# A nanobody against a helical surface of mixed chemistry

How does a binder cover greasy side chains without stranding the charged ones beside them? That is the problem posed by this site on a TcdB toxin N-terminal helical domain-containing protein from Escherichia coli, where isoleucines lie among glutamates and a lysine. Every structure and binding change here is a model's prediction rather than an observation.

Target sequence: MSPKDKKLIKILKDEIRTYISLPEKNSRKGIESLKNQASILEKLRADVSPVVQDNISEIISSLHSEYKSLKVEIDKKFM

Starting nanobody: QVQLVESGGGLVQAGGSLRLSCAASGIIFSTATMAWYRQDPGKQRALVARIDRIGSTKYDDSVKGRFTISRDNAKNTVHLQMNSLKPEDTAVYYCNALELLEIFRYWGQGTQVTVSS

Folding the sequences together gives this model.
């Protein structure tokens, strides 16, 4: 695992902990956090084994599902 | 240390029901995708049902309408309700977690489900 990848993993862990701690996930901060997590995972995916790539792809799919759910909640909130 | 502990397997007659449970520890459960896989002798493990962190589910076509996956984030458990069981459902069933912080897939020990005609 490269030094770049170790740094990316640390940033990802910090972003996840920030997201979990948000008082309201259905907010701009929550949406931005999900996007940041996905962006970091995309960078990691390019540099890892096929098994880890598949795991990352599944995690990204899960983040996308949560993003869609939060977006619906936000849209309802401001109608 | 991650630990996934399955329970609820056993012997049941065709048409019967079983409820499998999996207790997870050592992970941030709310961020994990949880799943049940089955393994037939001499074959690779195959996905039966999956539930992501927001409760979105996916099922193998052979179990749709009969099996239901659910999760309880307060208790760190995932369940598989298996209804209308068939002899073809006989297999070892494994709990699986894909955990976000470690980007790792974890497996339980497996629980035997046997469906007699």
């Amino acid at each position: 695992m490269s030094p770049k990848d170790k740094k990316l993993i640390k940033i990802l862990k910090d972003e996840i902990r920030t997201y979990i701690s948000l008082p309201e996930k259905n907010s701009r901060k929550g949406i931005e956090s999900l996007k940041n997590q996905a962006s970091i995972l995309e960078k990691l995916r390019a540099d890892v084994s096929p098994v880890v790539q598949d795991n990352i792809s599944e995690i990204i799919s899960s983040l996308h599902s949560e993003y869609k759910s939060l977006k619906v909640e936000i849209d309802k909130k401001f109608m | 240390q991650v630990q996934l502990v399955e329970s609820g397997g056993g012997l049941v007659q065709a048409g019967g029901s079983l409820r499998l449970s999996c207790a997870a520890s050592g992970i941030i459960f709310s961020t994990a995708t949880m799943a049940w896989y089955r393994q037939d002798p001499g074959k690779q493990r195959a996905l039966v049902a999956r539930i992501d962190r927001i409760g979105s589910t996916k099922y193998d076509d052979s179990v749709k309408g009969r099996f239901t996956i659910s999760r309880d984030n307060a208790k760190n458990t995932v369940h598989l309700q298996m209804n209308s069981l068939k002899p073809e459902d006989t297999a070892v069933y494994y709990c699986n977690a894909l955990e976000l912080l470690e980007i790792f897939r974890y497996w339980g020990q497996g629980t035997q489900v046997t469906v007699s005609s």

Numbering runs sequentially along each chain, without an antibody scheme. Each step makes replacements in the parent sequence, meaning the best nanobody so far, and is compared with it.

## Step 1: Ile54Thr/Leu98Phe

Q: Ile54 in CDR2 rests against target Glu66, and Leu98 in CDR3 against target Asn55, Glu58 and Ile59. In what direction, if any, would Ile54Thr/Leu98Phe move predicted binding?

A: Downward. No reliable pose emerges, and the blame cannot be divided between the replacements. Both are dropped.

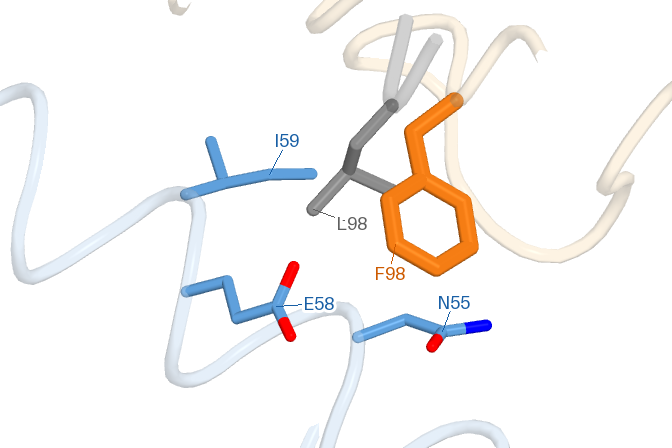
Leu98Phe beside Asn55, Glu58 and Ile59, with the old side chain gray, the new one orange and target residues blue. The close-ups each come from a single predicted structure, whose polar contacts are dashed; the text goes by what most predictions agree on, which may be fewer bonds.

## Step 2: Thr33Val

Q: Thr33 in CDR1 grazes target Glu58 and Ser62. How would you characterise the effect of Thr33Val?

A: Favourable: predicted binding improves, and Val33 joins the parent sequence. Valine only brushes Ser62. Elsewhere, binder Ser56 gains a hydrogen bond to target Ser69, while binder Leu100 leaves target Ile16. Exchanging a hydroxyl for a methyl may help indirectly, by resettling the loops.

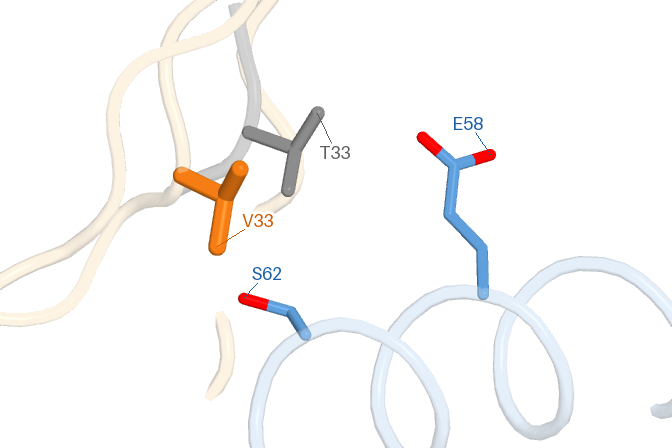
Thr33Val with target Glu58 and Ser62.

## Step 3: Leu100Ile

Q: Leu100 in CDR3 lies against target Ile59. Would Leu100Ile be preferred over the parent sequence?

A: No, the parent is predicted to bind better, and stays. Isoleucine reaches target Ile16, Ile59 and Leu63, while binder Arg53 loses target Tyr19 and the Ser56 hydrogen bond disappears. The contacts offer no clear explanation.

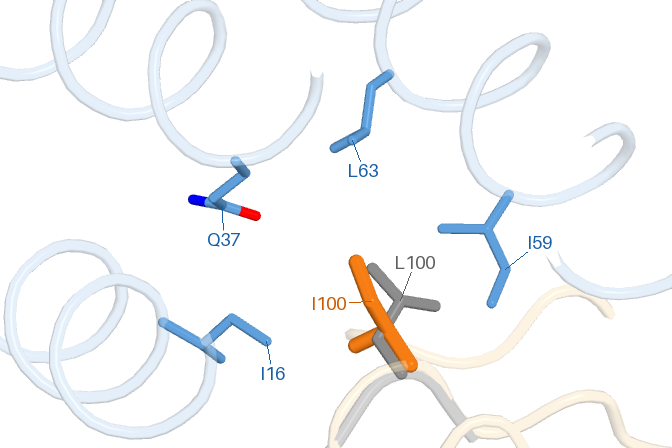
Leu100Ile among target Ile16, Gln37, Ile59 and Leu63.

## Step 4: Leu98Phe

Q: Leu98 covers target Asn55, Glu58 and Ile59. Which way, if any, would Leu98Phe alone move binding?

A: Downward, in the prediction, so leucine stays. The complex cannot be placed with confidence. A rigid ring may fit poorly here, which could also account for step 1.

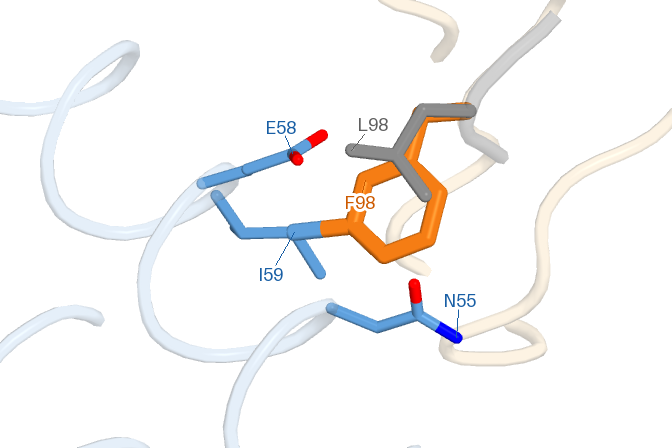
Leu98Phe against target Asn55, Glu58 and Ile59.

## Step 5: Leu100Gly

Q: Leu100Gly removes the side chain that meets target Ile59. Characterise its effect.

A: Neutral: predicted binding is about the same, and the parent stands. Glycine just skims target Leu12, Ile16 and Ile59. Binder Ile28, Arg50 and Asp52 pick up target Ile20, Glu58 and Ser65 respectively, while binder Arg53 loses target Tyr19 and Gln37, and Ser56 loses its hydrogen bond. These shifts may cancel, leaving a large side chain dispensable here.

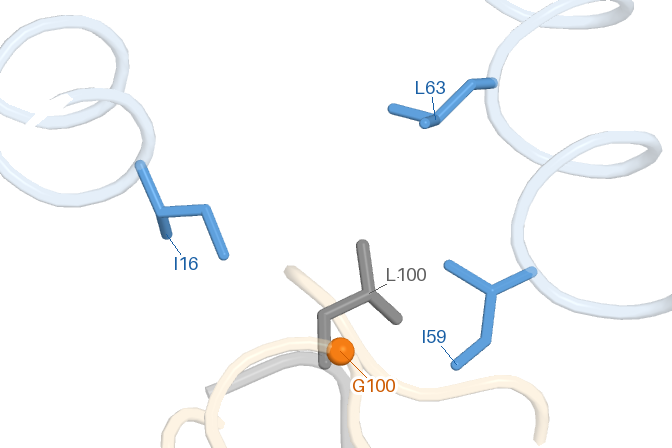
Leu100Gly with target Ile16, Ile59 and Leu63.

## Step 6: Asp52Ala

Q: Asp52 in CDR2 sits near a like charge, target Glu66. Would Asp52Ala be preferred?

A: No, the parent binds better in the model and is retained. The variant's pose is uncertain. Relieving repulsion sounds helpful, but aspartate may be shaping its own loop; the contacts leave this unexplained.

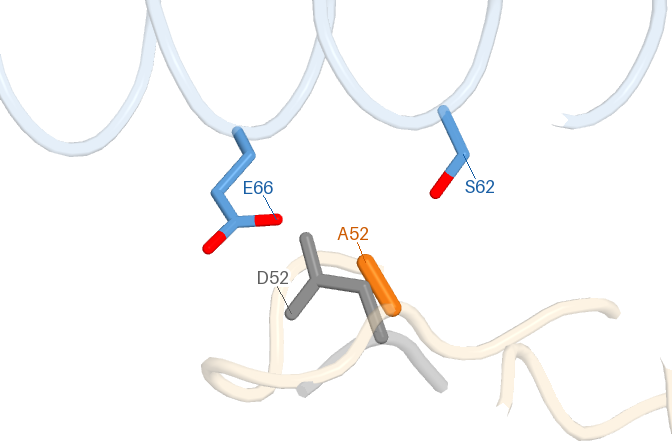
Asp52Ala near target Ser62 and Glu66.

## Step 7: Leu98Lys

Q: Leu98 touches target Glu58 as well as Asn55 and Ile59. In what direction, if any, would Leu98Lys move binding?

A: Steeply downward, by prediction, and lysine is rejected. No dependable pose is found. Lysine could in principle pair with the glutamate, but burying its charge beside Ile59 probably costs more.

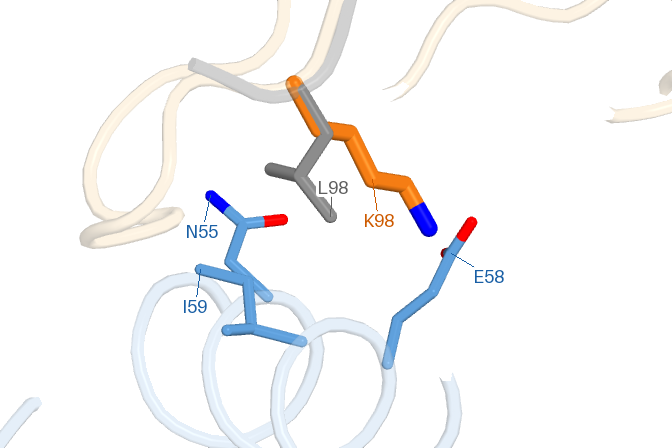
Leu98Lys laid onto the earlier design's pose, beside target Asn55, Glu58 and Ile59.

## Step 8: Ser56Asp/Arg105Glu

Q: Ser56 in CDR2 hydrogen-bonds to target Ser69. Arg105 in CDR3 hydrogen-bonds to target Asn55 and forms a salt bridge with Glu58. Characterise the effect of Ser56Asp/Arg105Glu.

A: Strongly unfavourable: predicted binding suffers greatly, and neither is kept. The model settles on no convincing arrangement. Two added acids plausibly repel the target's glutamates, though their shares cannot be separated.

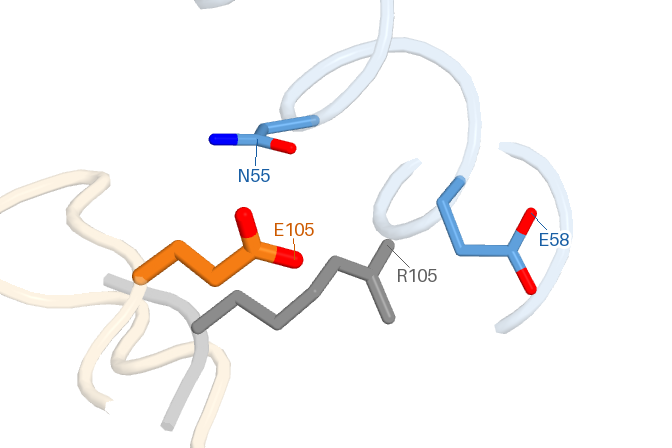
Arg105Glu with target Asn55 and Glu58.

## Step 9: Leu98Tyr

Q: Leu98Tyr puts a hydroxyl-bearing ring where leucine meets target Asn55, Glu58 and Ile59. Would it be preferred?

A: No, the parent is predicted to bind far better, and stays. Without a trustworthy pose we can only infer that, as with phenylalanine, the ring is too bulky.

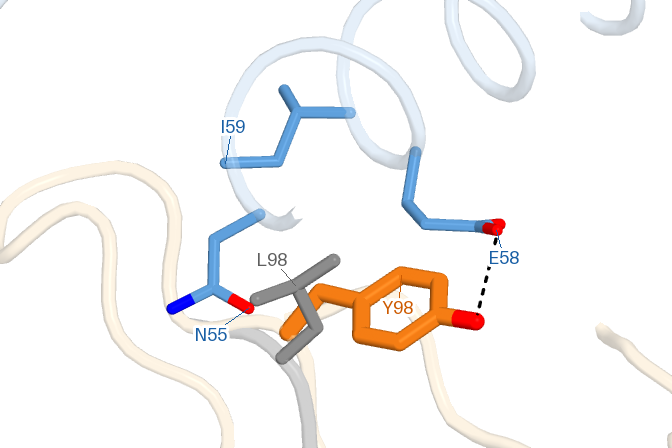
Leu98Tyr beside target Asn55, Glu58 and Ile59.

## Step 10: Leu98Arg

Q: Leu98Arg offers a guanidinium group to leucine's target neighbours, Asn55, Glu58 and Ile59. Where would binding go?

A: Sharply downward in the model, so leucine remains. The docking is again uncertain. This position seems to need compact nonpolar packing more than a charge partner for Glu58.

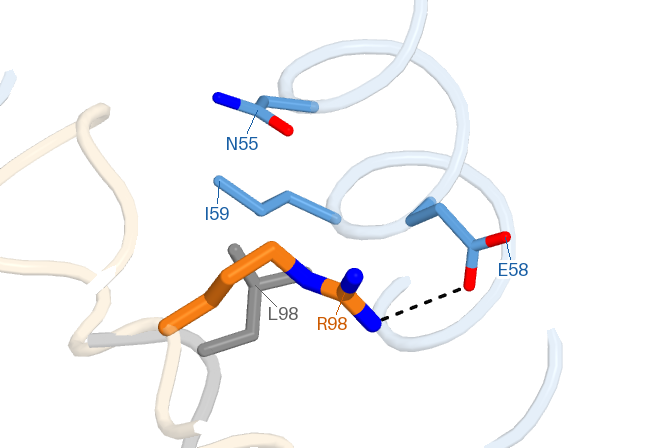
Leu98Arg with target Asn55, Glu58 and Ile59.

## Step 11: Arg105Asp

Q: Arg105 engages target Asn55 and Glu58. Characterise the effect of Arg105Asp alone.

A: Very unfavourable: predicted binding falls a long way, and aspartate is discarded. No credible pose results. A carboxylate facing Glu58 probably turns attraction into repulsion, consistent with step 8.

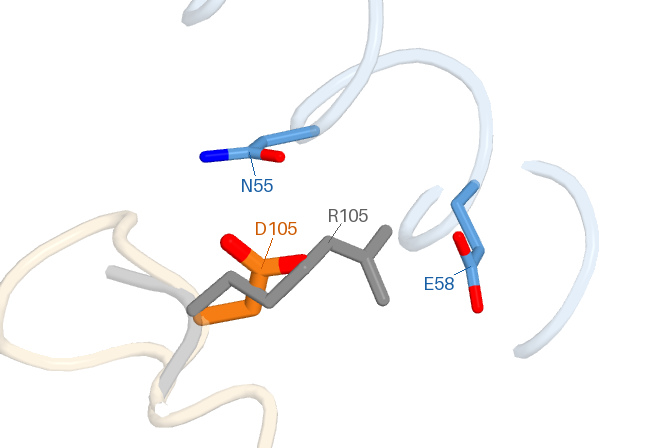
Arg105Asp laid onto the earlier design's pose, near target Asn55 and Glu58.

## Step 12: Arg53His

Q: Arg53 in CDR2 leans on target Tyr19, hydrogen-bonds to Gln37 and forms a salt bridge with Glu66. Would Arg53His be preferred?

A: No, the parent is expected to bind better and carries on. The variant has no well-defined pose. Histidine, shorter and mostly uncharged, probably cannot serve all these partners.

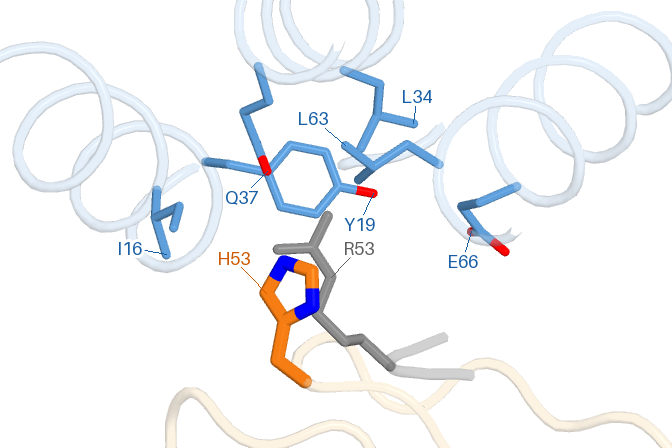
Arg53His among target residues including Tyr19, Gln37 and Glu66.

## Step 13: Phe104Ser

Q: Phe104 in CDR3 makes only glancing contact with target Asn55. In what direction, if any, would Phe104Ser move binding?

A: Far upward, by prediction, and Ser104 enters the parent sequence. Serine's own contact is just as faint. Its neighbour Ile103, however, trades target Ile59 for Leu12 and gains a backbone hydrogen bond to Asn55, while binder Asp52 now presses against target Glu66. Removing the ring may let CDR3 seat itself better.

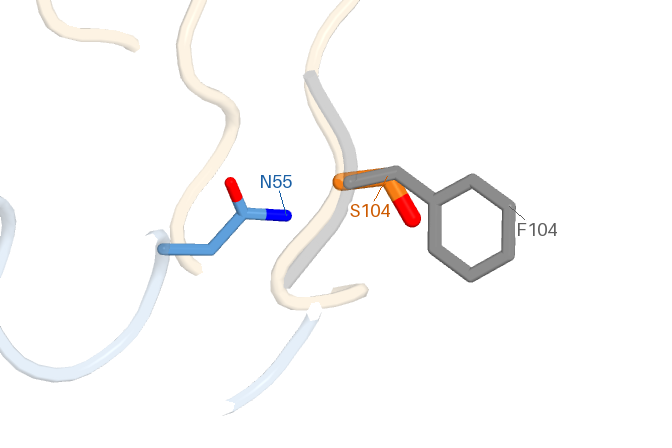
Phe104Ser beside target Asn55.

## Step 14: Arg53Gly

Q: Arg53 still engages target Tyr19, Gln37 and Glu66. Characterise the effect of Arg53Gly.

A: Severely unfavourable: predicted binding drops greatly, so arginine stays. Glycine keeps no lasting contact, binder Thr31 loses target Ile16, and the Ser56 hydrogen bond goes. Together with step 12, this suggests that arginine's reach and charge anchor CDR2.

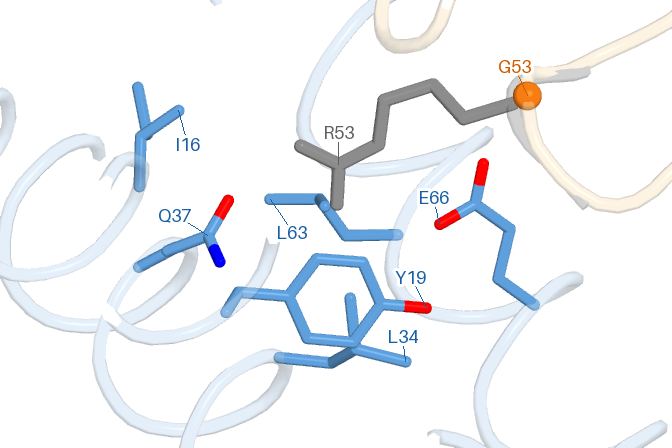
Arg53Gly among target residues including Tyr19, Gln37 and Glu66.

## Step 15: Leu101Phe

Q: Leu101 in CDR3 nestles against target Lys13 and Ile16. Would Leu101Phe be preferred?

A: No, the parent is predicted to bind much better and is kept. The ring adds target Arg17 to those contacts, and binder Leu100 reaches target Ile16. But binder Thr31 leaves Ile16, and Asp52 moves off target Glu66. The extra bulk may lever the other loops out of place.

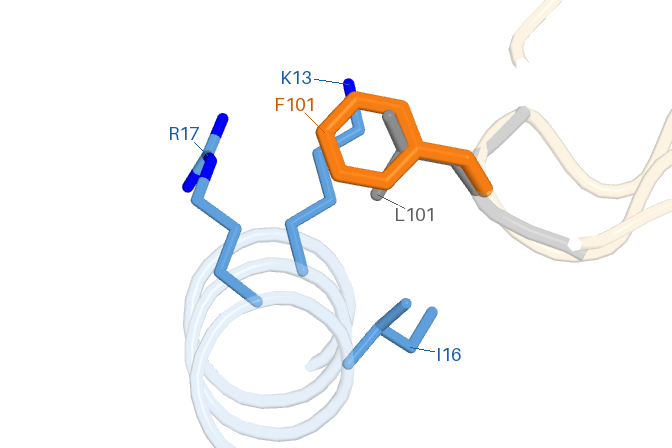
Leu101Phe against target Lys13, Ile16 and Arg17.

## Step 16: Thr31Trp

Q: Thr31 in CDR1 sits on target Ile16 and Ile20. Which way, if any, would Thr31Trp move binding?

A: Far downward in the model, so threonine remains. Tryptophan keeps both partners and adds target Arg17, while binder Tyr37 bonds to target Glu58 and Leu100 reaches Ile16. Yet binder Leu101 loses Ile16, and Ile103 loses target Leu12. The indole probably crowds CDR3 off its hydrophobic footing.

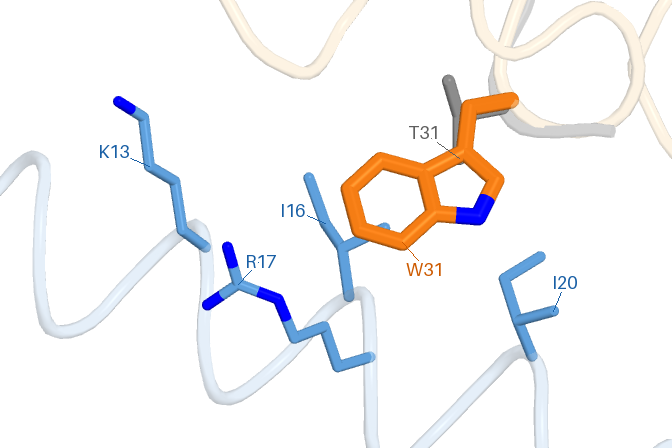
Thr31Trp with target Lys13, Ile16, Arg17 and Ile20.

## Step 17: Leu100Thr/Arg105Asn

Q: Leu100 contacts target Ile59, and Arg105 is salt-bridged to target Glu58. Characterise the effect of Leu100Thr/Arg105Asn.

A: Favourable: predicted binding improves, and both pass into the parent sequence. Thr100 stays against Ile59, Asn105 hydrogen-bonds to Glu58, and binder Ile103 regains Ile59. A neutral donor apparently suffices opposite the glutamate, though neither replacement can be credited alone.

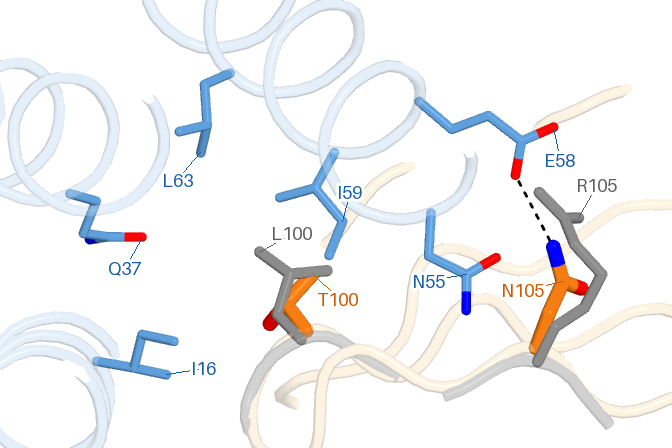
Leu100Thr/Arg105Asn among target residues including Asn55, Glu58 and Ile59.

## Step 18: Leu98Ile/Leu101Gln

Q: Leu98 now rests on target Glu58 and Ile59, and Leu101 on target Lys13, Ile16 and Arg17. Would Leu98Ile/Leu101Gln be preferred?

A: No, the parent binds better by prediction, and both are dropped. Ile98 keeps leucine's partners. Gln101 touches Lys13 and Ile16 and hydrogen-bonds to the Lys13 backbone, but misses Arg17. Target Glu58 gains a salt bridge to binder Arg50 and loses its bond to Asn105. Altered shape at 98 or added polarity at 101 could be responsible.

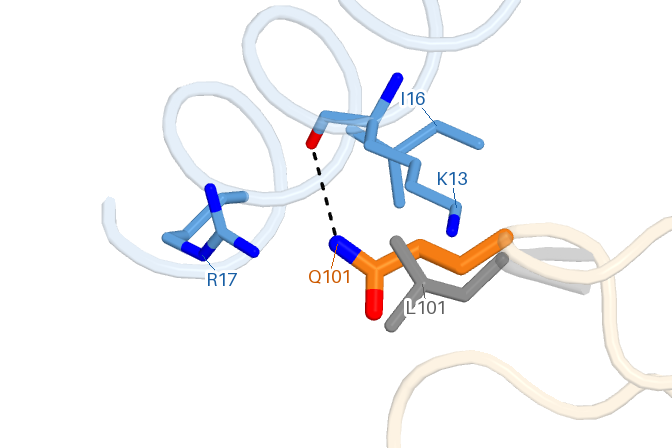
Leu101Gln with target Lys13, Ile16 and Arg17.

## The resulting nanobody

The best design is Thr33Val/Leu100Thr/Phe104Ser/Arg105Asn, from step 17. It has a confidently modelled interface and is predicted to bind far better than the starting nanobody.

Final sequence: QVQLVESGGGLVQAGGSLRLSCAASGIIFSTAVMAWYRQDPGKQRALVARIDRIGSTKYDDSVKGRFTISRDNAKNTVHLQMNSLKPEDTAVYYCNALETLEISNYWGQGTQVTVSS

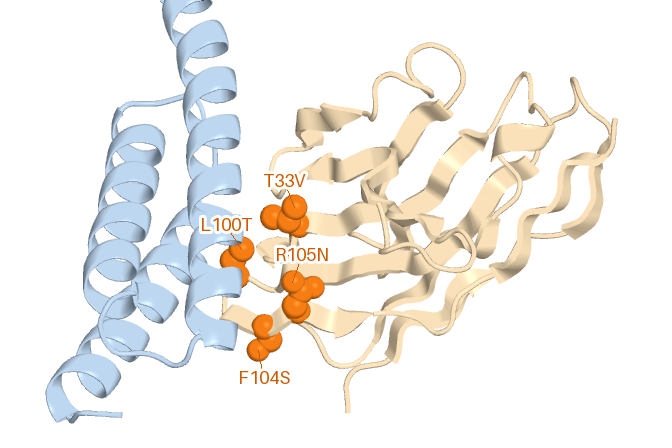
The whole final complex, with the target pale blue, the binder pale orange and side chains that differ from the start as orange spheres.

## What this target wants

The predictions favour aliphatic CDR3 side chains over the target's hydrophobic stripe: Leu98 on Ile59, Leu101 on Ile16, and Ile103 on Leu12, Leu41 and Ile59. Beside them, a small Thr31 covers target Ile16 and Ile20, and position 100 needs little bulk. Valine at 33 and serine at 104 are favoured despite scarcely touching the target.

Among the polar contacts, the model favours Arg53 reaching target Tyr19, Gln37 and Glu66, with Asp52 retained beside it, and a hydrogen-bond donor at 105 facing target Glu58. Binder Ile54 on target Tyr19, Glu66 and Leu70, binder Ser56 on target Ser69, and binder Glu102 on target Lys13 complete the interface, though none is tested alone.

The predictions argue against aromatic rings at 31, 98 and 101, positive charge at 98, acids at 105 and shortening Arg53. They favour side chains that leave their neighbours well seated over those that merely touch more of the target.